Student: The target is the ADP ribosyltransferase domain-containing protein from Pseudomonas agarici.

Target sequence: MKRISPHVKMLTSALNRIIDVAPYKGTAYRGIRGSAEQIEHLYGLYKSNSFYVEPAFMSTTKNKESAQVFEKNTPNNIAFEIIINKGADIKAATQAPSEEEVMLIAGSRFKIDSAMKIENDKHLFKLIQI

Starting nanobody, numbered sequentially: QVQLVESGGGLVQAGGSLRLSCTASGYIRRLLMMAWYRQAPGKERELVAAITLFGITEYADSVKGRFTISRDNTKNTVSLQMDSLKPEDTAVYYCNAVRQGGRNNRLVDFWGQGTQVTVSS

Structure prediction before any mutation:
């Protein structure tokens, strides 16, 4: 018998409360460092017109440069450009002026609208939250 | 790679107060959530209170209005102020912290060793 992690339940509840008072709908960015296998999987989802489901809580930023993927000599090789429908605007809710973070609940689902190789052996996936 | 050290437990009379403290060290950047759990003998471990990096709190119904969780960002410390203590609050209290791991953003949690709280009638 599997139990729902109390951490997932509590973080989801907290984020939904933030969304109620400080929602975000708009563009945000996320960079990650992924393996060749992970990159191949994402292209496979795109080609098969399958949804990408992110099981973890997804941290994104409104500031493209903060994703650390689009510029030369940055550590990340996978870029997500995300049209967010329902996200928690962390700066607006917490008055944390130095961060432009938008956080999405665990299990968020995305259509992959485009997938392409970009400069410096990096890969861009344009996602639409559904 | 995250160590959690609890303090502040002990013996207290019903109606009294205690303040638990938990300090995180090691790789502590962006601990998304810190929490207190408790476990009484013969019972399952249960959430008492949690506080996120964003200041959002959650409490078990049994402690609402009596317990207050807070977080000190400069010392990486989470505290639990426990007022109006009852014998039913007797348990080992465990500090918990949650960080997203570097690989695939999976949640990774860490636990302290626990501190005993005993409330006598």
């Amino acid at each position: 018998m599997k139990r729902i992690s109390p951490h997932v339940k509590m973080l989801t509840s907290a984020l939904n409360r933030i969304i109620d008072v400080a929602p975000y709908k708009g563009t945000a960015y996320r960079g990650i460092r992924g393996s060749a296998e992970q990159i191949e999987h994402l292209y496979g989802l795109y080609k098969s017109n399958s949804f990408y489901v992110e099981p973890a809580f997804m941290s994104t930023t409104k500031n493209k440069e903060s994703a650390q993927v689009f510029e030369k000599n940055t550590p990340n090789n996978i870029a997500f450009e995300i049209i967010i429908n329902k996200g928690a605007d962390i700066k607006a809710a917490t008055q944390a002026p130095s961060e432009e973070e938008v956080m999405l609940i665990a299990g968020s689902r995305f259509k992959i609208d485009s997938a392409m190789k970009i400069e410096n052996d990096k890969h861009l996936f344009k996602l639409i939250q559904i | 790679q995250v160590q959690l050290v609890e303090s502040g437990g002990g013996l207290v009379q019903a109606g009294g107060s205690l303040r638990l403290s938990c300090t995180a060290s090691g790789y502590i950047r962006r601990l998304l959530m810190m929490a207190w759990y408790r476990q009484a003998p013969g019972k399952e471990r249960e959430l008492v209170a949690a506080i996120t990096l964003f200041g959002i709190t959650e409490y078990a119904d049994s402690v609402k209005g009596r317990f207050t969780i807070s977080r000190d960002n400069t010392k990486n410390t989470v505290s639990l102020q426990m007022d109006s203590l009852k014998p039913e609050d007797t348990a080992v209290y465990y500090c918990n912290a949650v960080r997203q791991g570097g690989r695939n953003n999976r949640l990774v949690d860490f636990w302290g060793q626990g501190t005993q709280v005993t409330v006598s009638s």

Tutor: Every structure and binding outcome here is a computed prediction, not a laboratory measurement.

Student: If we introduce L32K in the binder's CDR1 and N105D in CDR3, should we expect improvement?

Tutor: The starting design has no reliable pose, so the old contacts are unknown. Yes, a large improvement is expected, and this becomes the working design. Lys32 forms a salt bridge with target Glu101 and lies against Met103. Asp105 pairs with target Arg30, contacts Phe57, Met58 and Ser59, and hydrogen-bonds to Ser59's backbone. Complementary charges plausibly anchor the binder, though neither swap can take sole credit.

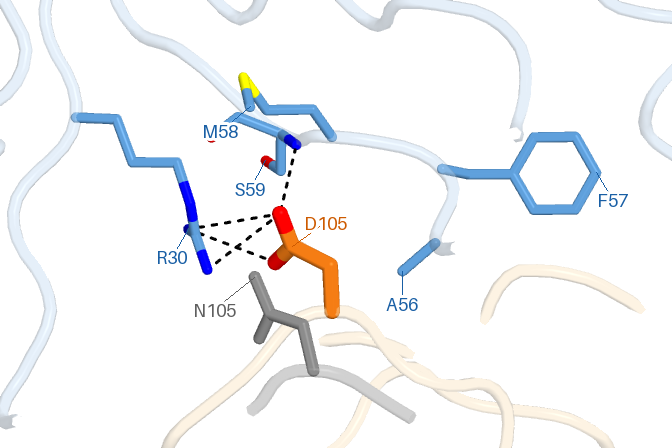
N105D is shown near target Arg30, Phe57, Met58 and Ser59, with the old side chain gray, the new one orange and target residues blue. Dashes in these pictures mark polar contacts in a single prediction; the discussion ignores those that don't recur across predictions.

Student: F54G with L107F: good idea or bad? Phe54 in CDR2 touches target Ile18 and Ile90, while Leu107 in CDR3 sits against His7, Val8, Leu11 and Phe57.

Tutor: Bad idea: predicted binding drops sharply, and no dependable pose remains. Glycine removes a hydrophobic side chain and phenylalanine may crowd leucine's site, so either could contribute.

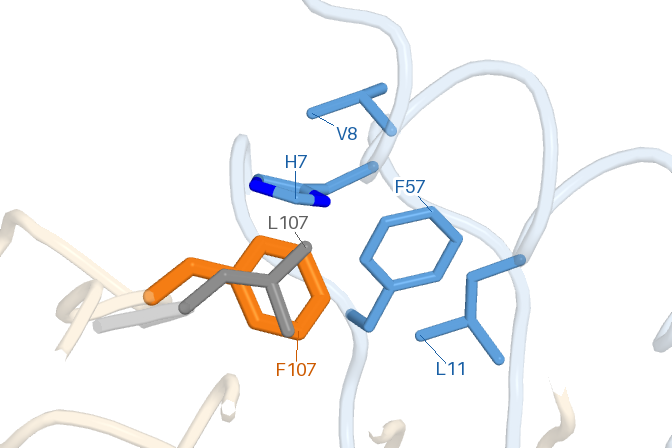
L107F is shown with target His7, Val8, Leu11 and Phe57.

Student: What happens to affinity with R30L, A50E, R103K and L107F? Binder Arg30 lies near the target's own Arg30, Ala50 touches target Met10, Arg103 grazes target Ile32, and Leu107 occupies its hydrophobic patch.

Tutor: Predicted affinity falls steeply, with no convincing placement of the binder. Putting a charge beside Met10 could be costly, but four simultaneous swaps obscure the cause.

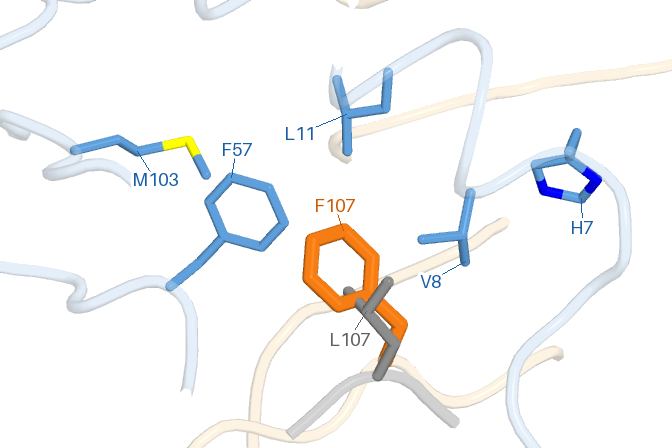
L107F is shown with target His7, Val8, Leu11, Phe57 and Met103.

Student: Is E58R with L107S beneficial, detrimental or neutral? Glu58 rests on target Met10, and Leu107 on the patch around Leu11.

Tutor: Strongly detrimental in the prediction, and the pose becomes uncertain. Small, polar serine probably cannot cover that patch, although the charge reversal at binder position 58 may matter too.

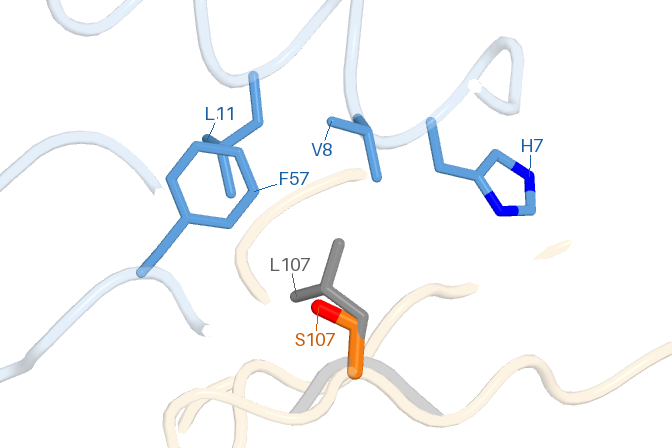
L107S, overlaid on the earlier design's pose, is shown with target His7, Val8, Leu11 and Phe57.

Student: Would M33L make the binder better? Met33 in CDR1 contacts target His7 and Met10.

Tutor: Probably not; predicted binding looks unchanged, so we keep methionine. Leu33 retains His7 but loses Met10, while binder Asp109 trades packing against His7 for a hydrogen bond. Another hydrophobic side chain seems tolerable here.

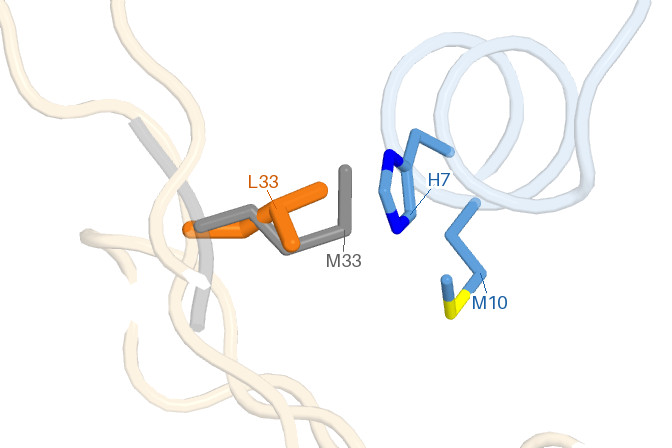
M33L is shown beside target His7 and Met10.

Student: Should we expect improvement from I56K and N104Y? Ile56 lies against target Ala14 and Arg17, and Asn104 brushes target Arg30.

Tutor: No, expect a decline. Lys56 only skims target Met10 and Ser13, and Tyr104 makes glancing contacts with target Arg30, Gln38 and Ala56. Lysine may be poorly suited near positively charged Arg17, but its effect isn't isolated.

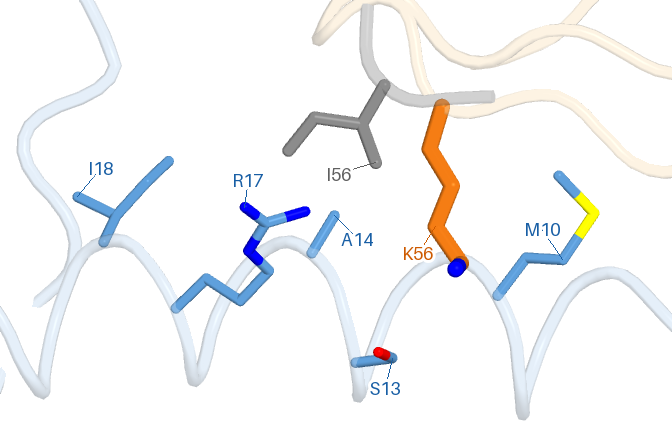
I56K is shown with target Met10, Ser13, Ala14, Arg17 and Ile18.

Student: Is T52V a good idea? Thr52 in CDR2 only just reaches target Ala14.

Tutor: Good idea: predicted affinity rises, and Val52 joins the working design. It settles against target Leu11 and Ala14. Valine is about threonine's size but has a methyl in place of the hydroxyl, which likely suits this nonpolar helix face.

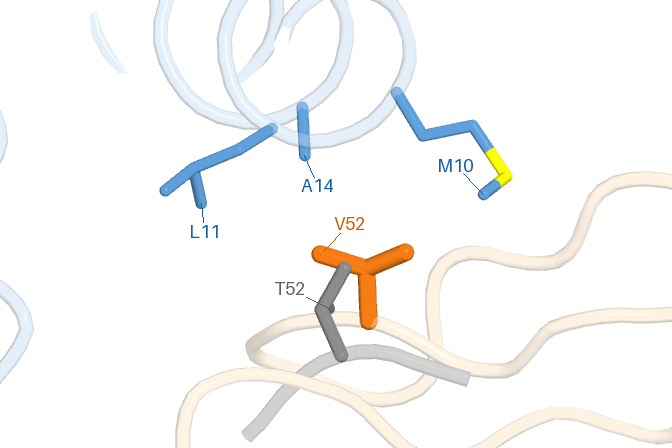
T52V is shown beside target Met10, Leu11 and Ala14.

Student: What happens with R103V and D109E, both in CDR3? Arg103 now grazes target Arg33 and Thr74, and Asp109 touches target His7.

Tutor: Computed affinity rises, and both swaps carry forward. Val103 lightly touches target Glu71, and Glu109 stays on His7. Removing a positive charge near Arg33 might help, but the contacts don't really explain the gain; some are even lost, including binder Tyr37's hydrogen bond to His7.

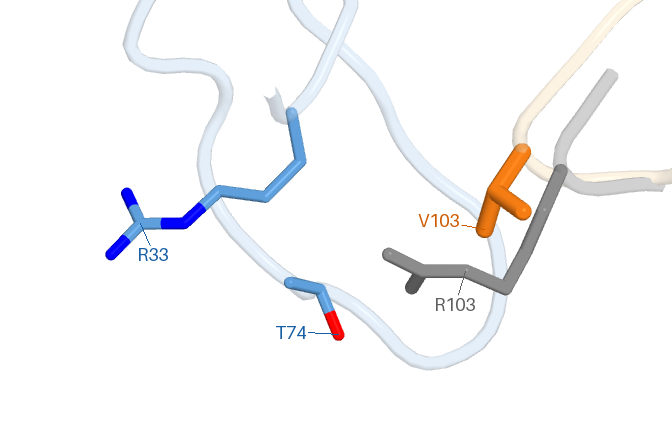
R103V is shown with target Arg33 and Thr74.

Student: How would you label M33I? Met33 currently touches target His7, Met10 and Leu11.

Tutor: Neutral, by prediction, so the working design stands. Ile33 keeps His7 and Met10 but loses Leu11. As with leucine, similar hydrophobic bulk appears sufficient.

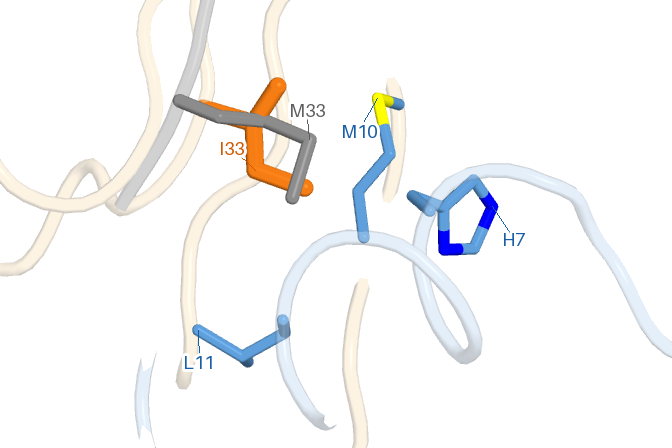
M33I is shown beside target His7, Met10 and Leu11.

Student: Would R29N, F54Y, I56Y and L107F help? Arg29 forms a salt bridge with target Glu99, Phe54 now touches Ala93 and Thr94, Ile56 touches Ala14, and Leu107 covers its usual patch.

Tutor: Probably not; predicted binding looks worse. The tyrosines reach further, Tyr54 to target Ile90, Thr94, Ala96 and Pro97, and Tyr56 to Ala14, Arg17 and Ile18. However, Asn29 loses the salt bridge, and Phe107 keeps only Leu11 and Phe57. Those losses may outweigh the added packing.

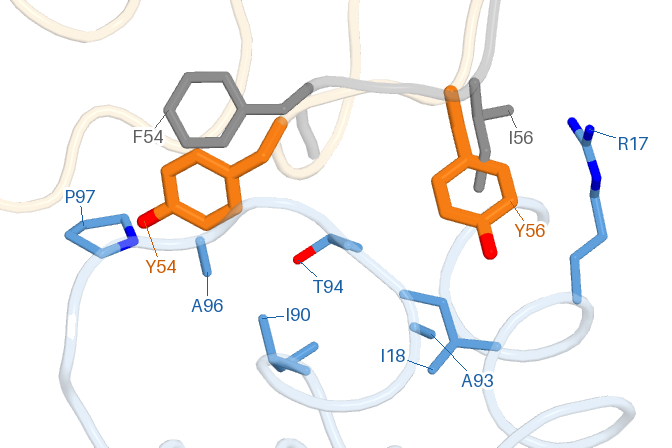
F54Y and I56Y are shown with target Arg17, Ile18, Ile90, Ala93, Thr94, Ala96 and Pro97.

Student: If we introduce Y27R and L107A, should the binder improve? Tyr27 brushes target Glu71, and Leu107 contacts His7, Val8, Leu11 and Phe57.

Tutor: No, expect a large decline. Neither new residue holds a lasting contact, the binder shifts, and its Gln100 loses a hydrogen bond to target Phe57's backbone. Alanine is probably too short to fill leucine's place, though Y27R may contribute.

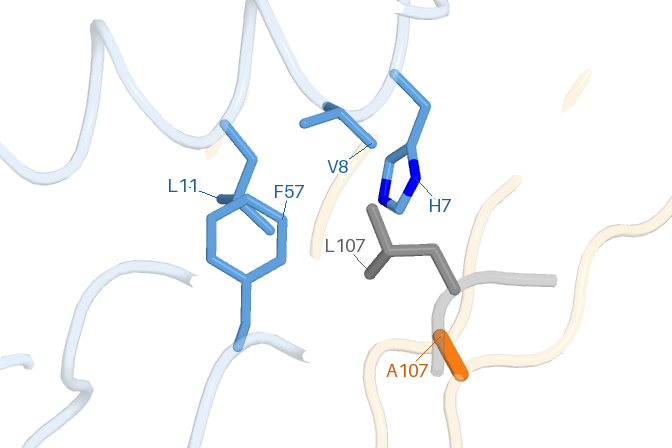
L107A is shown with target His7, Val8, Leu11 and Phe57.

Student: Good idea or bad: K32F? Lys32 pairs with target Glu101 and lies along Met103.

Tutor: Bad idea; modelled binding drops greatly. Phe32 still touches Met103 but cannot form the salt bridge. Binder Arg30 picks up Glu101, evidently without compensating. This lone swap suggests that lysine's charge matters at this particular position.

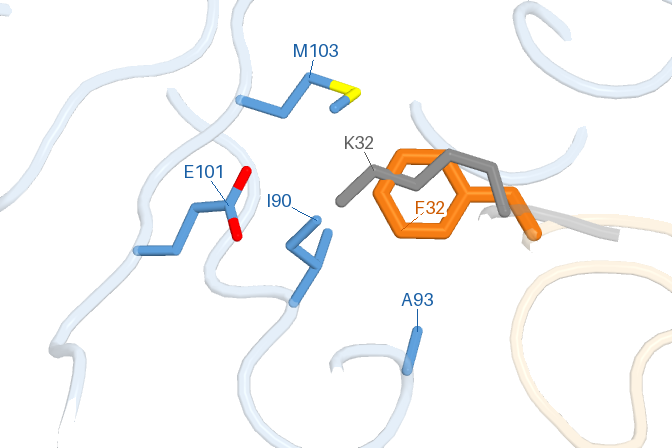
K32F is shown with target Ile90, Ala93, Glu101 and Met103.

Student: What do R30Q and L107D do to affinity? Binder Arg30 sits near target Arg30 and hydrogen-bonds to Ser59, while Leu107 lies in the Leu11 patch.

Tutor: Predicted affinity falls a long way, and the pose moves. Gln30 has no persistent contact. Asp107 leaves the patch, touching target Ala56 and hydrogen-bonding to Phe57's backbone, while binder Gln100 and Asp105 lose their backbone bonds. Burying a carboxylate in that patch is likely unfavorable, and losing arginine may add to the cost.

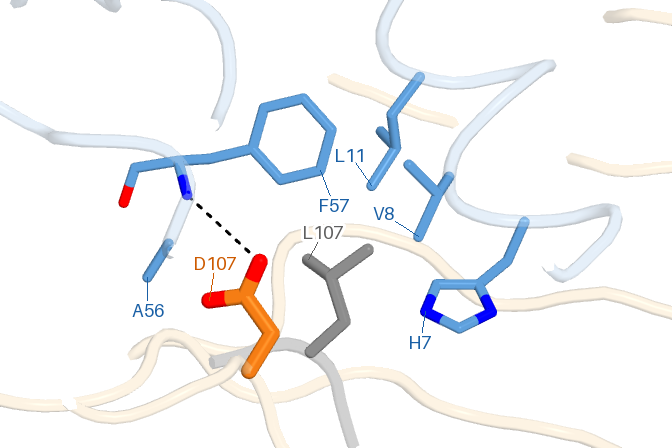
L107D is shown with target His7, Val8, Leu11, Ala56 and Phe57.

Student: Which label fits I56L, E58H, N104S and D105V? Ile56 touches target Ala14, Glu58 touches Met10, and Asn104 grazes target Arg30. Asp105 pairs with that arginine and contacts Met58 and Ser59.

Tutor: Detrimental, by a wide predicted margin. Leu56 keeps Ala14 and adds Ile18, and His58 keeps Met10. Ser104 disengages, and Val105 touches only target Ala56. Losing the polar bonds at binder position 105 is a plausible cause, though it isn't tested alone.

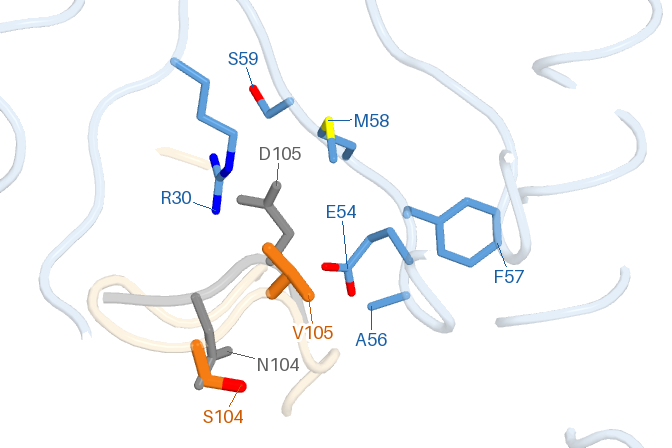
D105V and N104S are shown with target Arg30, Glu54, Ala56, Phe57, Met58 and Ser59.

Student: Would K32Y improve things? It replaces the lysine that contacts target Glu101 and Met103.

Tutor: Probably not; predicted binding looks much worse. Tyr32 hydrogen-bonds to Glu101 and rests on target Ile90 and Met103, while binder Gln100 loses its backbone bond. Considering phenylalanine too, a neutral ring seems a poor substitute for a flexible, positive side chain, even when it can hydrogen-bond.

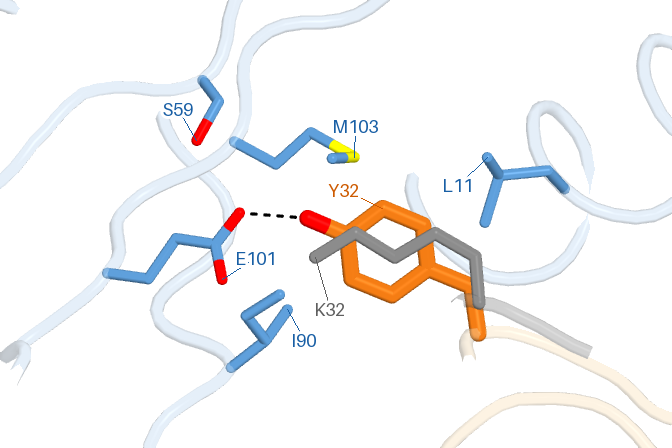
K32Y is shown with target Leu11, Ser59, Ile90, Glu101 and Met103.

Student: Should we expect a gain from R29S, E58D, G102S and D105Y? Arg29 pairs with target Glu99, Glu58 touches Met10, Gly102 skims Glu71, and Asp105 bonds to target Arg30 and Ser59.

Tutor: No, a decline is expected. Neither serine keeps a stable contact, and Asp58 scarcely reaches Met10. Tyr105 spreads over target Arg30, Ile32, Glu54, Ala56 and Met58, but that packing apparently doesn't make up for the lost salt bridges and hydrogen bond.

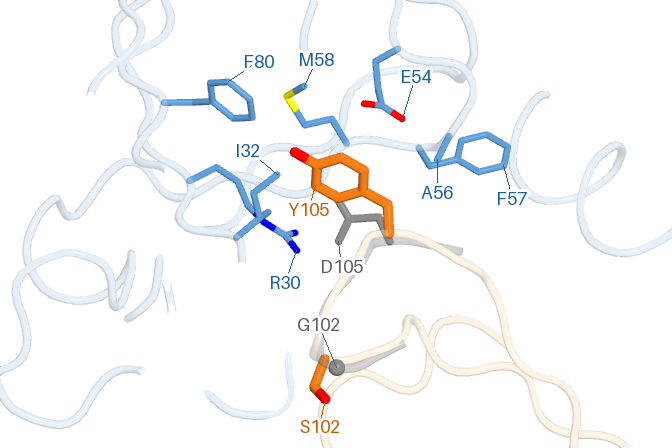
D105Y and G102S are shown with target Arg30, Ile32, Glu54, Ala56, Phe57, Met58 and Phe80.

Student: Are M33I, G55S, N96Y and D105N a good idea together? Met33 touches target His7, Met10 and Leu11, Gly55 and Asn96 have no regular contacts, and Asp105 bonds to target Arg30 and Ser59.

Tutor: Good idea: predicted affinity rises, and all four are kept. Ile33 preserves methionine's contacts, Ser55 remains unengaged, and Tyr96 brushes His7 and Met10. Asn105, the starting residue, hydrogen-bonds to target Arg30, as does binder Gly102's backbone. Binder Arg30 no longer sits near that like charge and now pairs with target Glu99 and Glu101. This rearrangement may explain the gain, but no single swap can be credited.

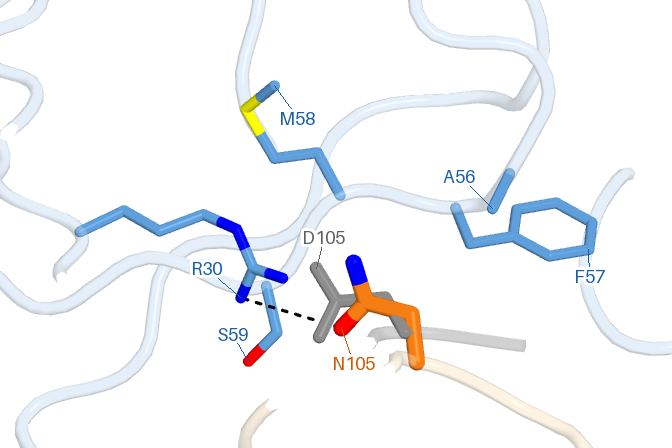
D105N is shown with target Arg30, Ala56, Phe57, Met58 and Ser59.

Student: Which design is best overall?

Tutor: That last variant, with a confidently modelled interface and far better predicted binding than the start. It carries L32K, M33I, T52V, G55S, N96Y, R103V and D109E.

Final sequence: QVQLVESGGGLVQAGGSLRLSCTASGYIRRLKIMAWYRQAPGKERELVAAIVLFSITEYADSVKGRFTISRDNTKNTVSLQMDSLKPEDTAVYYCYAVRQGGVNNRLVEFWGQGTQVTVSS

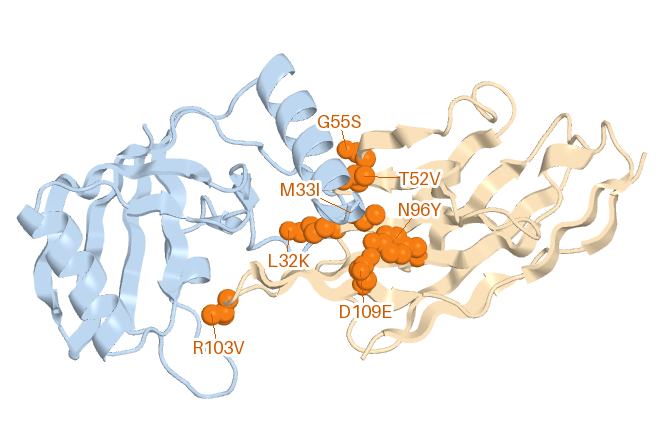
The final complex is shown with the target pale blue, the binder pale orange and side chains differing from the start as orange spheres.

Student: So what does this target want from a binder?

Tutor: The predictions favor positive charge facing target Glu99 and Glu101, supplied by binder Lys32 and Arg30. Lys32 has the clearest support, since either aromatic replacement alone is very costly.

They also favor hydrophobic cover for the target helices from His7 to Ile18, with valine at binder position 52, methionine, leucine or isoleucine at 33, and Leu53, Phe54 and Ile56 extending toward target Ile18 and Ile90. Leucine looks best at binder position 107, against target His7, Leu11 and Phe57. Every variant making it smaller, polar, charged or aromatic fares worse, although always alongside other swaps.

Near target Arg30, they favor a compact polar residue at binder position 105, aspartate or asparagine, with binder Gln100 bonding to target Phe57's backbone. Avoid trading these polar interactions for bulk, because extra packing repeatedly fails to rescue predicted binding when they are lost.